Biochemist: The target is a Cyanovirin-N domain-containing protein from Agaricomycetes: MLSIKIKTNVLVLCLSLMSWNAVASPTQGFAEVIPGPGLPSLESLGLTSADLYRGYSDRSVARDSINTSLAKRVPTTCQNIAGHTVSAANAKACVTYLRNLGTTPCGLTSDNIIFCQSGDAAIGGSNLKGQGQLVSSYCSDVAIGAQNILNQCTQSNGQVEGYAAANGNGDIVVSIEPLGGA

The starting design is a 73-residue minibinder: SLEDLDLNFDDPREVFFDLMQAASEIRRARISPSRRRRLKRRLERYARRAIRKHPGVFNERAVRWLRRAIDAA

The predicted pose of the binder on its target:
């Protein structure tokens, strides 16, 4: 019995060493963050998927979202329809990736694009300017739109689905939804 | 308010977000089934009007999002 208490202190150290078991146990703990077409690789940014899941960024997206003036606010829509939600943690890793891109263009001439995917989550863009017309935002402004979705729509179970305009650009609908969007 | 939806049909982006938001509000609202059906039918009419007015703007994915949101309301 006393050896169990002493082993509890040693077991706490062993559990600290054994915490690699807890980190290794979830096969879905850290999904690979996959940039959209034409966007920089994580390697080129000196980042890993783990860094993005930890929220590493050279920039603060929350402060840059001060464009909260009524004339510039675009509503965030929380859909959260059963069967169409994704892990907020997976989506957040992609938001962090897009925030790290700063003024890199996140644009499309197509109707839709995937800017980033991780696990079950995709951050997408939909073009509401019109067919064949170029729409573009800074990737950090796409990240602000996606962050607004995370802030307003994340359920208590950690699931989310929603849509918002890219910051300052209502021509791009930013989405957080499953891969394939179906 | 759910009953006082004032849409600017000349702005397809504003209409899109207003309709998506209204559908979400109806889904969460504590209202009678008959009022829910009436509000959903109104949103369906507004969505059709917006899409018809802006045929080159509402792409397939945006239309699918609107339909899913209204159906779930």
């Amino acid at each position: 019995m006393l050896s169990i208490k002493i082993k509890t202190n040693v077991l706490v150290l062993c559990l600290s060493l054994m915490s690699w078991n807890a980190v290794a146990s979830p096969t879905q703990g850290f999904a690979e963050v996959i940039p959209g077409p034409g966007l920089p690789s994580l390697e080129s940014l000196g980042l890993t998927s783990a860094d993005l899941y930890r929220g590493y960024s050279d920039r603060s997206v929350a402060r840059d979202s001060i464009n909260t003036s009524l004339a510039k606010r675009v509503p965030t829509t929380c859909q959260n329809i059963a069967g169409h939600t994704v892990s907020a943690a997976n989506a957040k890793a992609c938001v962090t990736y897009l925030r790290n891109l700063g003024t890199t263009p996140c644009g499309l001439t197509s109707d839709n694009i995937i800017f980033c995917q991780s696990g079950d989550a995709a951050i997408g863009g939909s073009n509401l300017k019109g067919q064949g017309q170029l729409v573009s935002s800074y990737c950090s402004d796409v990240a602000i739109g996606a962050q607004n979705i995370l802030n307003q729509c994340t359920q208590s179970n950690g699931q989310v689905e929603g849509y918002a305009a890219a910051n300052g650009n209502g021509d791009i609908v930013v989405s957080i939804e499953p891969l394939g969007g179906a | 308010s759910l009953e006082d939806l004032d849409l600017n049909f000349d702005d397809p982006r504003e209409v899109f977000f207003d309709l998506m938001q209204a559908a979400s509000e109806i889904r969460r609202a504590r209202i009678s089934p008959s009022r829910r059906r009436r509000l959903k039918r109104r949103l369906e009419r507004y969505a059709r009007r917006a899409i018809r007015k802006h045929p080159g703007v509402f792409n397939e994915r945006a239309v699918r999002w609107l339909r899913r949101a209204i159906d779930a309301a």

How does it sit?

Structural biologist: Its first and third helices lie against the target. Binder Phe17 and Trp65 cover a strand surface around target Val173, while the loop before the third helix meets target Leu128 and Gln131. Every structure and binding verdict here is computed rather than measured.

Biochemist: Judge the variant with binder serine 24 to asparagine and arginine 61 to methionine: does binding drop?

Structural biologist: Ser24 hydrogen-bonds to the target's Cys78 backbone; Arg61 touches target Asn112 and pairs with Glu177. Yes, predicted binding drops sharply. Asn24 adds a bond to target Gln79, but Met61 loses the salt bridge. Either mutation could be responsible.

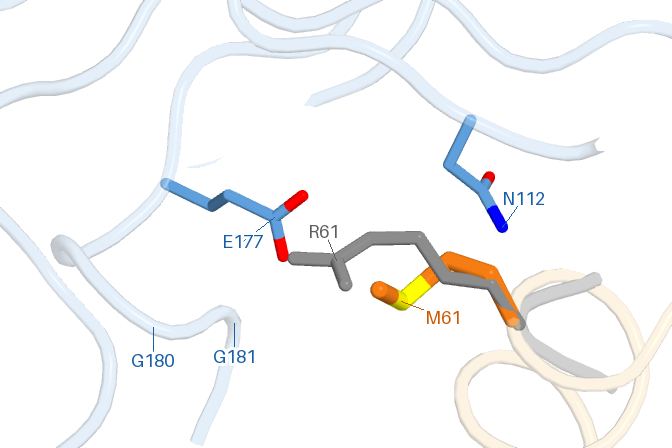
Binder arginine 61 (gray) to methionine (orange), with target Asn112 and Glu177 (blue). The close-ups each come from a single predicted structure, whose polar contacts are dashed; the text follows the consensus of the predictions, so the two can differ.

Biochemist: Is serine 24 to lysine stronger or weaker than the baseline, our best design so far?

Structural biologist: This replaces the small first-helix residue bonded to target Cys78. It is predicted to be much weaker, with no reliable docking arrangement. A long side chain may not fit so near the target's backbone.

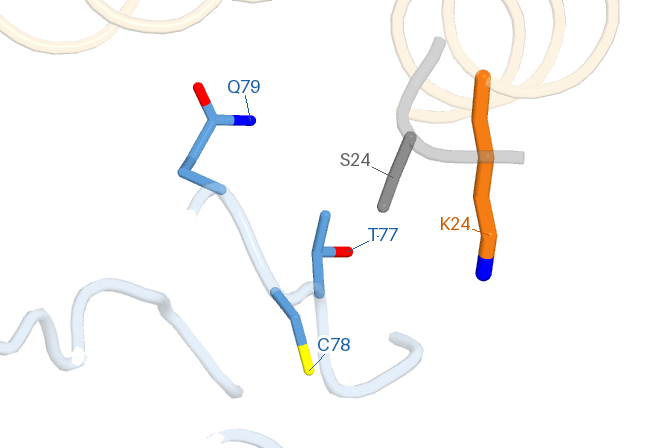
Binder serine 24 to lysine, with target Thr77, Cys78 and Gln79.

Biochemist: Tell me whether glutamate 3 to leucine with glutamine 21 to serine gains or loses affinity.

Structural biologist: Glu3 has no lasting contact, and Gln21 grazes target Thr76 and Thr77. The variant gains predicted affinity and becomes the baseline. Leu3 stays uninvolved, while Ser21 bonds through its backbone to target Thr77. A smaller residue may let the helix settle closer, though neither mutation is isolated.

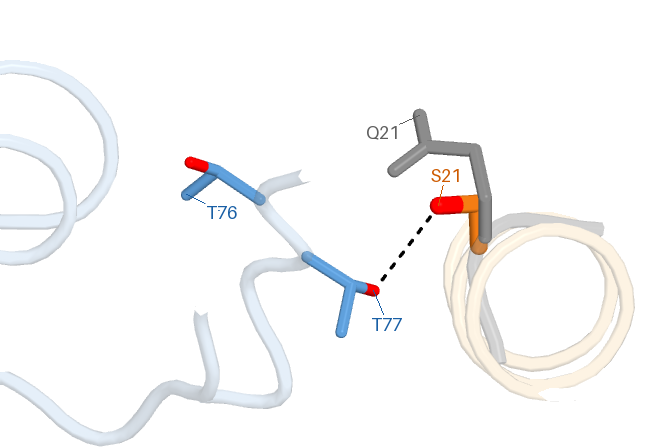
Binder glutamine 21 to serine, with target Thr76 and Thr77.

Biochemist: Should asparagine 59 to serine with alanine 72 to glycine keep, gain or lose binding?

Structural biologist: Loop residue Asn59 touches target Asp111 and bonds to Ser126 and the Asn127 backbone; Ala72 meets target Ile81. Expect a large loss. The Asn127 bond and Ala72's contact disappear, and glycine may also loosen the third helix.

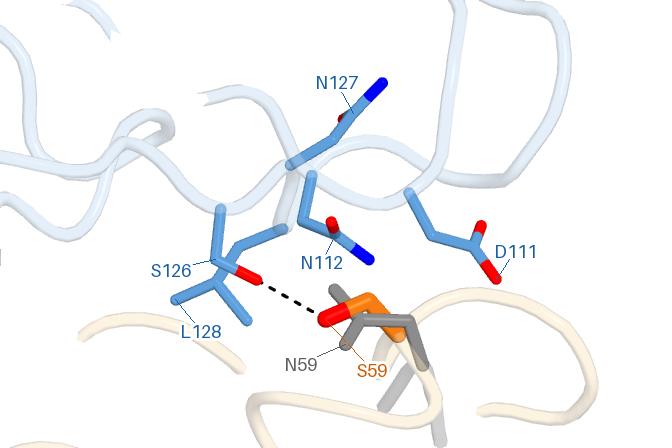
Binder asparagine 59 to serine, with target Asp111, Ser126 and Asn127.

Biochemist: Does alanine 62 to leucine favour or disfavour binding?

Structural biologist: Ala62, on the third helix, only brushes target Leu128. The mutation favours predicted binding and joins the baseline. Leu62 rests against target Ser126, Leu128 and Val173, and binder Phe58 now reaches Leu128 too. Leucine probably fills a largely hydrophobic gap that alanine leaves open.

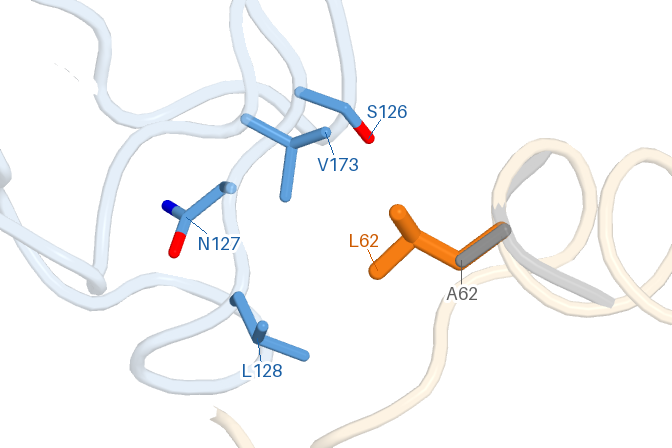
Binder alanine 62 to leucine, with target Ser126, Leu128 and Val173.

Biochemist: Is arginine 13 to histidine with arginine 68 to isoleucine affinity-enhancing or affinity-reducing?

Structural biologist: Arg13 touches target Leu128 and Gly170 and forms a salt bridge with Asp171; Arg68 lies against target Ile81 and His84. The pair is expected to be neither, so the baseline stays. His13 keeps only Gly170, and Ile68 makes glancing contacts, suggesting that the salt bridge is dispensable.

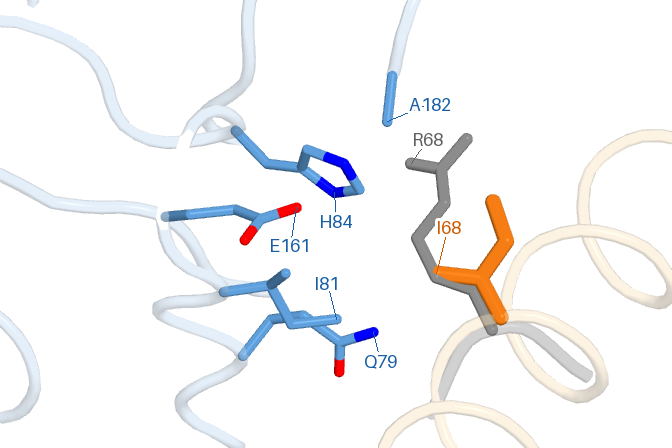
Binder arginine 68 to isoleucine, with target Ile81 and His84.

Biochemist: Judge methionine 20 to arginine with alanine 69 to valine: does binding drop?

Structural biologist: Met20, on the first helix, nestles against target Thr77 and Tyr163; Ala69, on the third, skims target Gln79. Yes, modelled binding drops steeply, and no dependable pose emerges. Burying a charge or crowding position 69 could explain it.

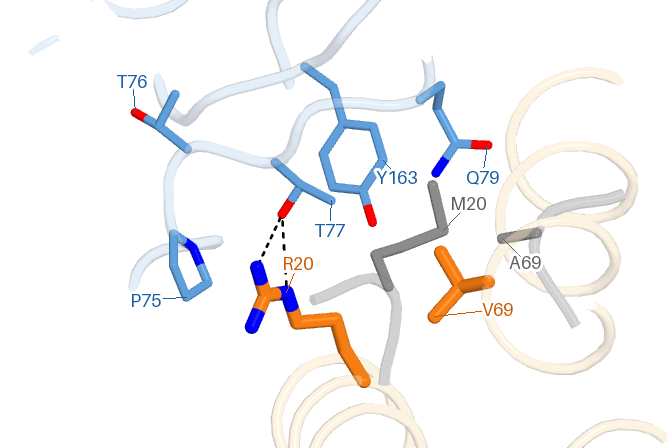
Binder methionine 20 to arginine and alanine 69 to valine, with target Thr77, Gln79 and Tyr163.

Biochemist: Is methionine 20 to threonine with alanine 69 to phenylalanine stronger or weaker than the baseline?

Structural biologist: The same target contacts, Thr77, Tyr163 and Gln79, are at stake. It is predicted to be far weaker, again with uncertain placement. Both variants remove methionine and enlarge residue 69, so those effects cannot be separated.

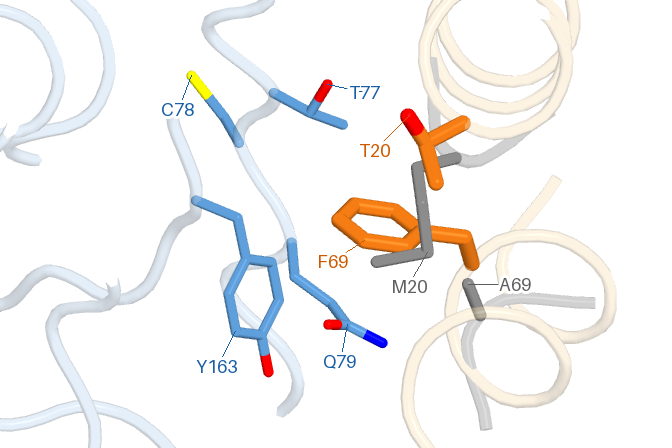
Binder methionine 20 to threonine and alanine 69 to phenylalanine, with target Thr77, Gln79 and Tyr163.

Biochemist: Does proline 12 to methionine with asparagine 59 to arginine gain or lose affinity?

Structural biologist: Pro12 grazes target Leu128; Asn59 bonds to target Ser126 and the Asp111 and Asn127 backbones. Computed affinity falls greatly. Met12 still grazes Leu128, while Arg59 trades those bonds for a salt bridge with Asp111. Binder Phe58 and Leu62 lose contacts, so arginine's bulk may disturb nearby packing.

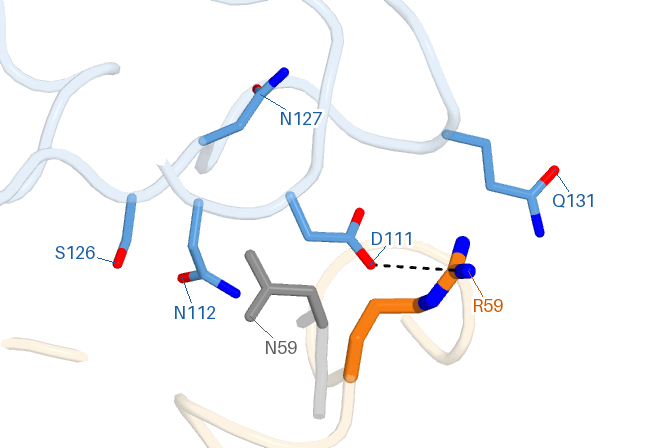
Binder asparagine 59 to arginine, with target Asp111, Ser126 and Asn127.

Biochemist: Should leucine 62 to arginine with arginine 68 to glutamate keep, gain or lose binding?

Structural biologist: Leu62 covers target Ser126, Leu128 and Val173; Arg68 meets target Ile81 and His84. Expect a severe loss, with no convincing pose. Arginine probably suits the hydrophobic patch poorly, and Glu68 might repel target Glu161.

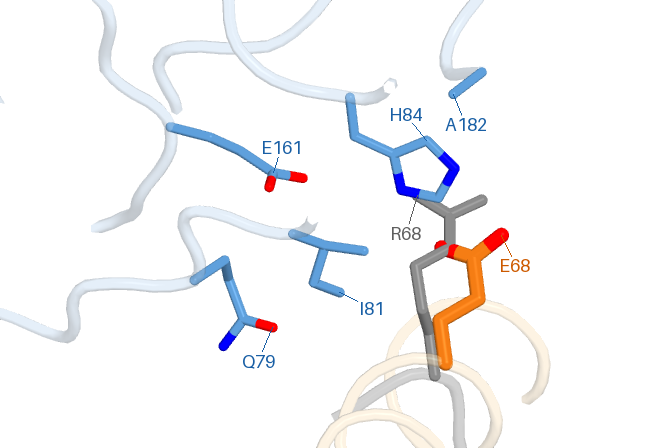
Binder arginine 68 to glutamate, with target Ile81, His84 and Glu161.

Biochemist: Comment on whether glutamate 14 to asparagine with asparagine 59 to valine favours binding.

Structural biologist: Glu14 has no stable partner, whereas Asn59 bonds to target Asp111, Ser126 and Asn127. The pair disfavours predicted binding. Asn14 remains uninvolved; Val59 touches Asp111 without hydrogen bonding. Binder Phe58 and Leu62 lose target Leu128, which may contribute.

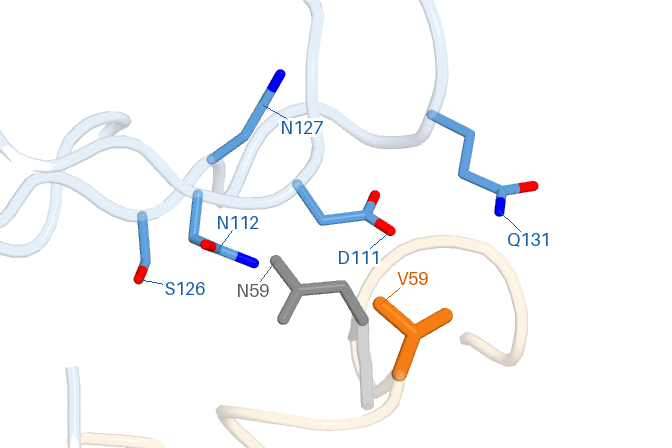
Binder asparagine 59 to valine, with target Asp111, Ser126 and Asn127.

Biochemist: Is glycine 56 to glutamine with arginine 68 to tryptophan affinity-enhancing or affinity-reducing?

Structural biologist: Gly56 bonds backbone to backbone with target Gln131; Arg68 contacts target Ile81 and His84. The pair is expected to be strongly reducing. Gln56 keeps its bond, but Trp68 retains only His84, and binder Asn59 loses bonds to target Asp111 and Ser126. Replacing glycine may distort the loop.

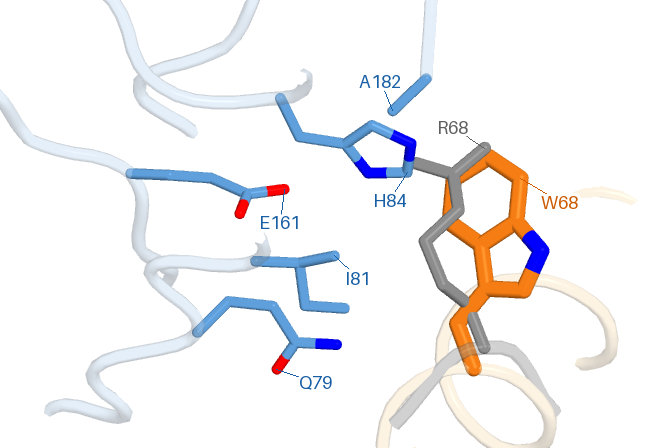
Binder arginine 68 to tryptophan, with target Ile81 and His84.

Biochemist: Judge valine 57 to glycine: does binding drop?

Structural biologist: Val57, in that loop, leans on target Leu128. Yes, predicted binding drops sharply. Gly57 hardly reaches Leu128, probably leaving hydrophobic surface uncovered and the loop more mobile.

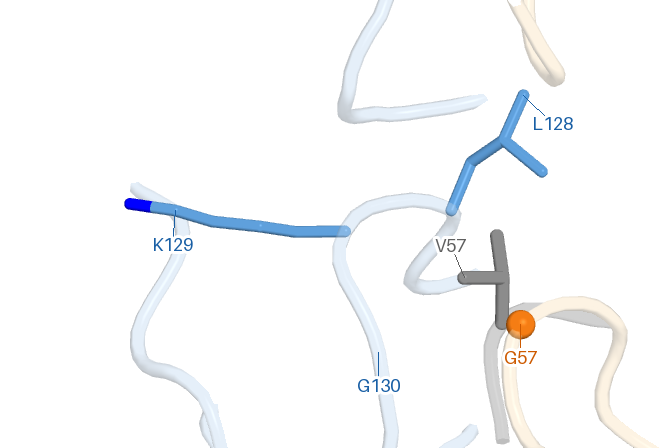
Binder valine 57 to glycine, with target Leu128, Lys129 and Gly130.

Biochemist: Is arginine 13 to threonine with arginine 30 to aspartate stronger or weaker than the baseline?

Structural biologist: Arg13 spans target Leu128, Gly170 and Asp171; loop residue Arg30 has no persistent contact. The variant is predicted to be stronger and becomes the baseline. Thr13 gives up the salt bridge, touches target Val74 and bonds to the Gly170 backbone. That close fit may help, though Asp30, still without a partner, could contribute indirectly.

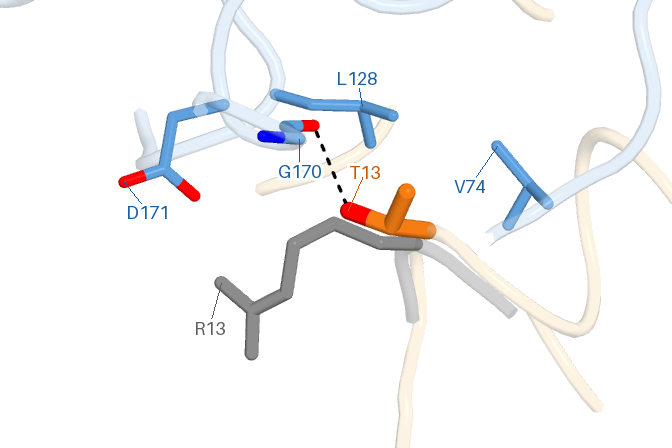
Binder arginine 13 to threonine, with target Val74, Gly170 and Asp171.

Biochemist: Tell me whether asparagine 59 to glutamine with tryptophan 65 to threonine gains or loses affinity.

Structural biologist: Asn59 bonds to target Asp111, Ser126 and Asn127; Trp65 covers target Ser126, Tyr163, Val173 and Ser175 and bonds to Glu177. Neither: predicted affinity is about unchanged, and the baseline stays. Gln59 touches target Asp111 and Gln131, and Thr65 only Tyr163. Binder Arg27 and Arg61 gain hydrogen bonds, but the contacts do not really explain this tolerance.

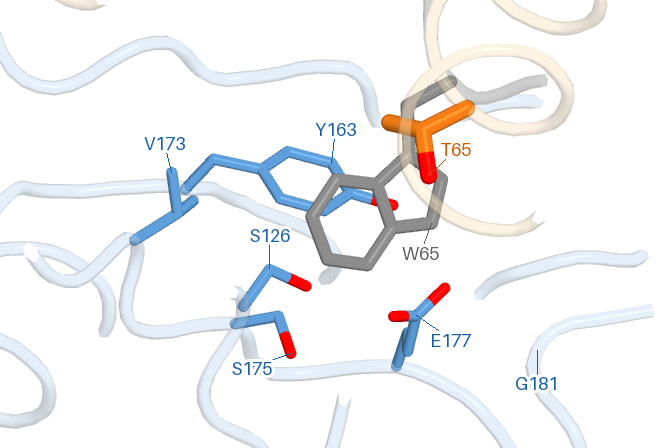
Binder tryptophan 65 to threonine, with target Tyr163, Val173 and Glu177.

Biochemist: Should proline 12 to glycine with arginine 28 to lysine keep, gain or lose binding?

Structural biologist: Pro12 and Arg28 only brush target Leu128 and Cys78, respectively. Expect a large loss. Neither replacement holds a contact, and binder Thr13, Phe17 and Met20 each lose an interaction. Proline's rigidity may help position the first helix.

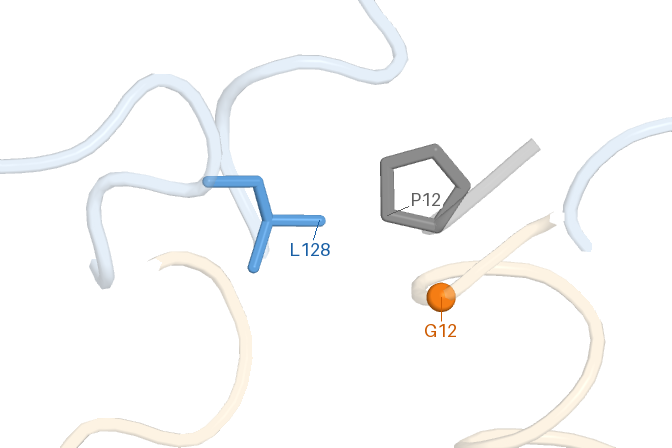
Binder proline 12 to glycine, with target Leu128.

Biochemist: Which design comes out best overall?

Structural biologist: The one combining glutamate 3 to leucine, arginine 13 to threonine, glutamine 21 to serine, arginine 30 to aspartate and alanine 62 to leucine. Its predicted binding is far better than the starting design's, with a confidently modelled interface. Its sequence is: SLLDLDLNFDDPTEVFFDLMSAASEIRRADISPSRRRRLKRRLERYARRAIRKHPGVFNERLVRWLRRAIDAA

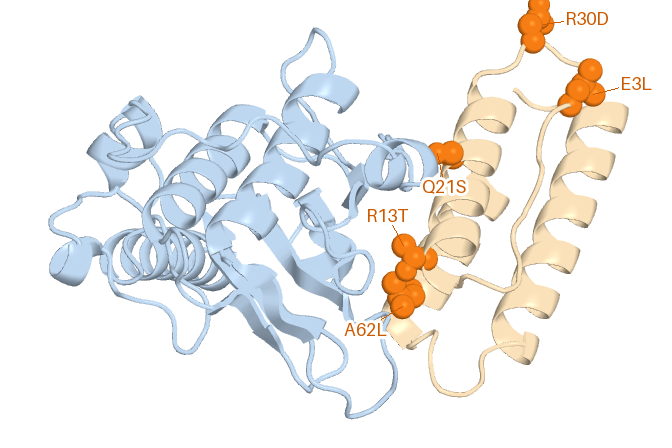
The final complex, with the target pale blue, the binder pale orange and mutated side chains as orange spheres.

Biochemist: What does this target want from a binder?

Structural biologist: The predictions favour hydrophobic cover over target Leu128 and Val173, with binder Val57 and Leu62 the clearest cases. Aromatic Phe17 and flexible, nonpolar Met20 extend that cover to target Tyr163, although Phe17 is never varied. Binder Trp65 makes broad contacts but appears replaceable, at least alongside Gln59.

They also favour small polar residues near the target's backbone, as at binder positions 13, 21 and 24, and an amide at 59. Avoid lysine at 24 and glycine at 57. Less certainly, because the mutations come in pairs, avoid charge at 20 or 62, extra bulk at 69, and replacing the binder's Pro12 or Gly56.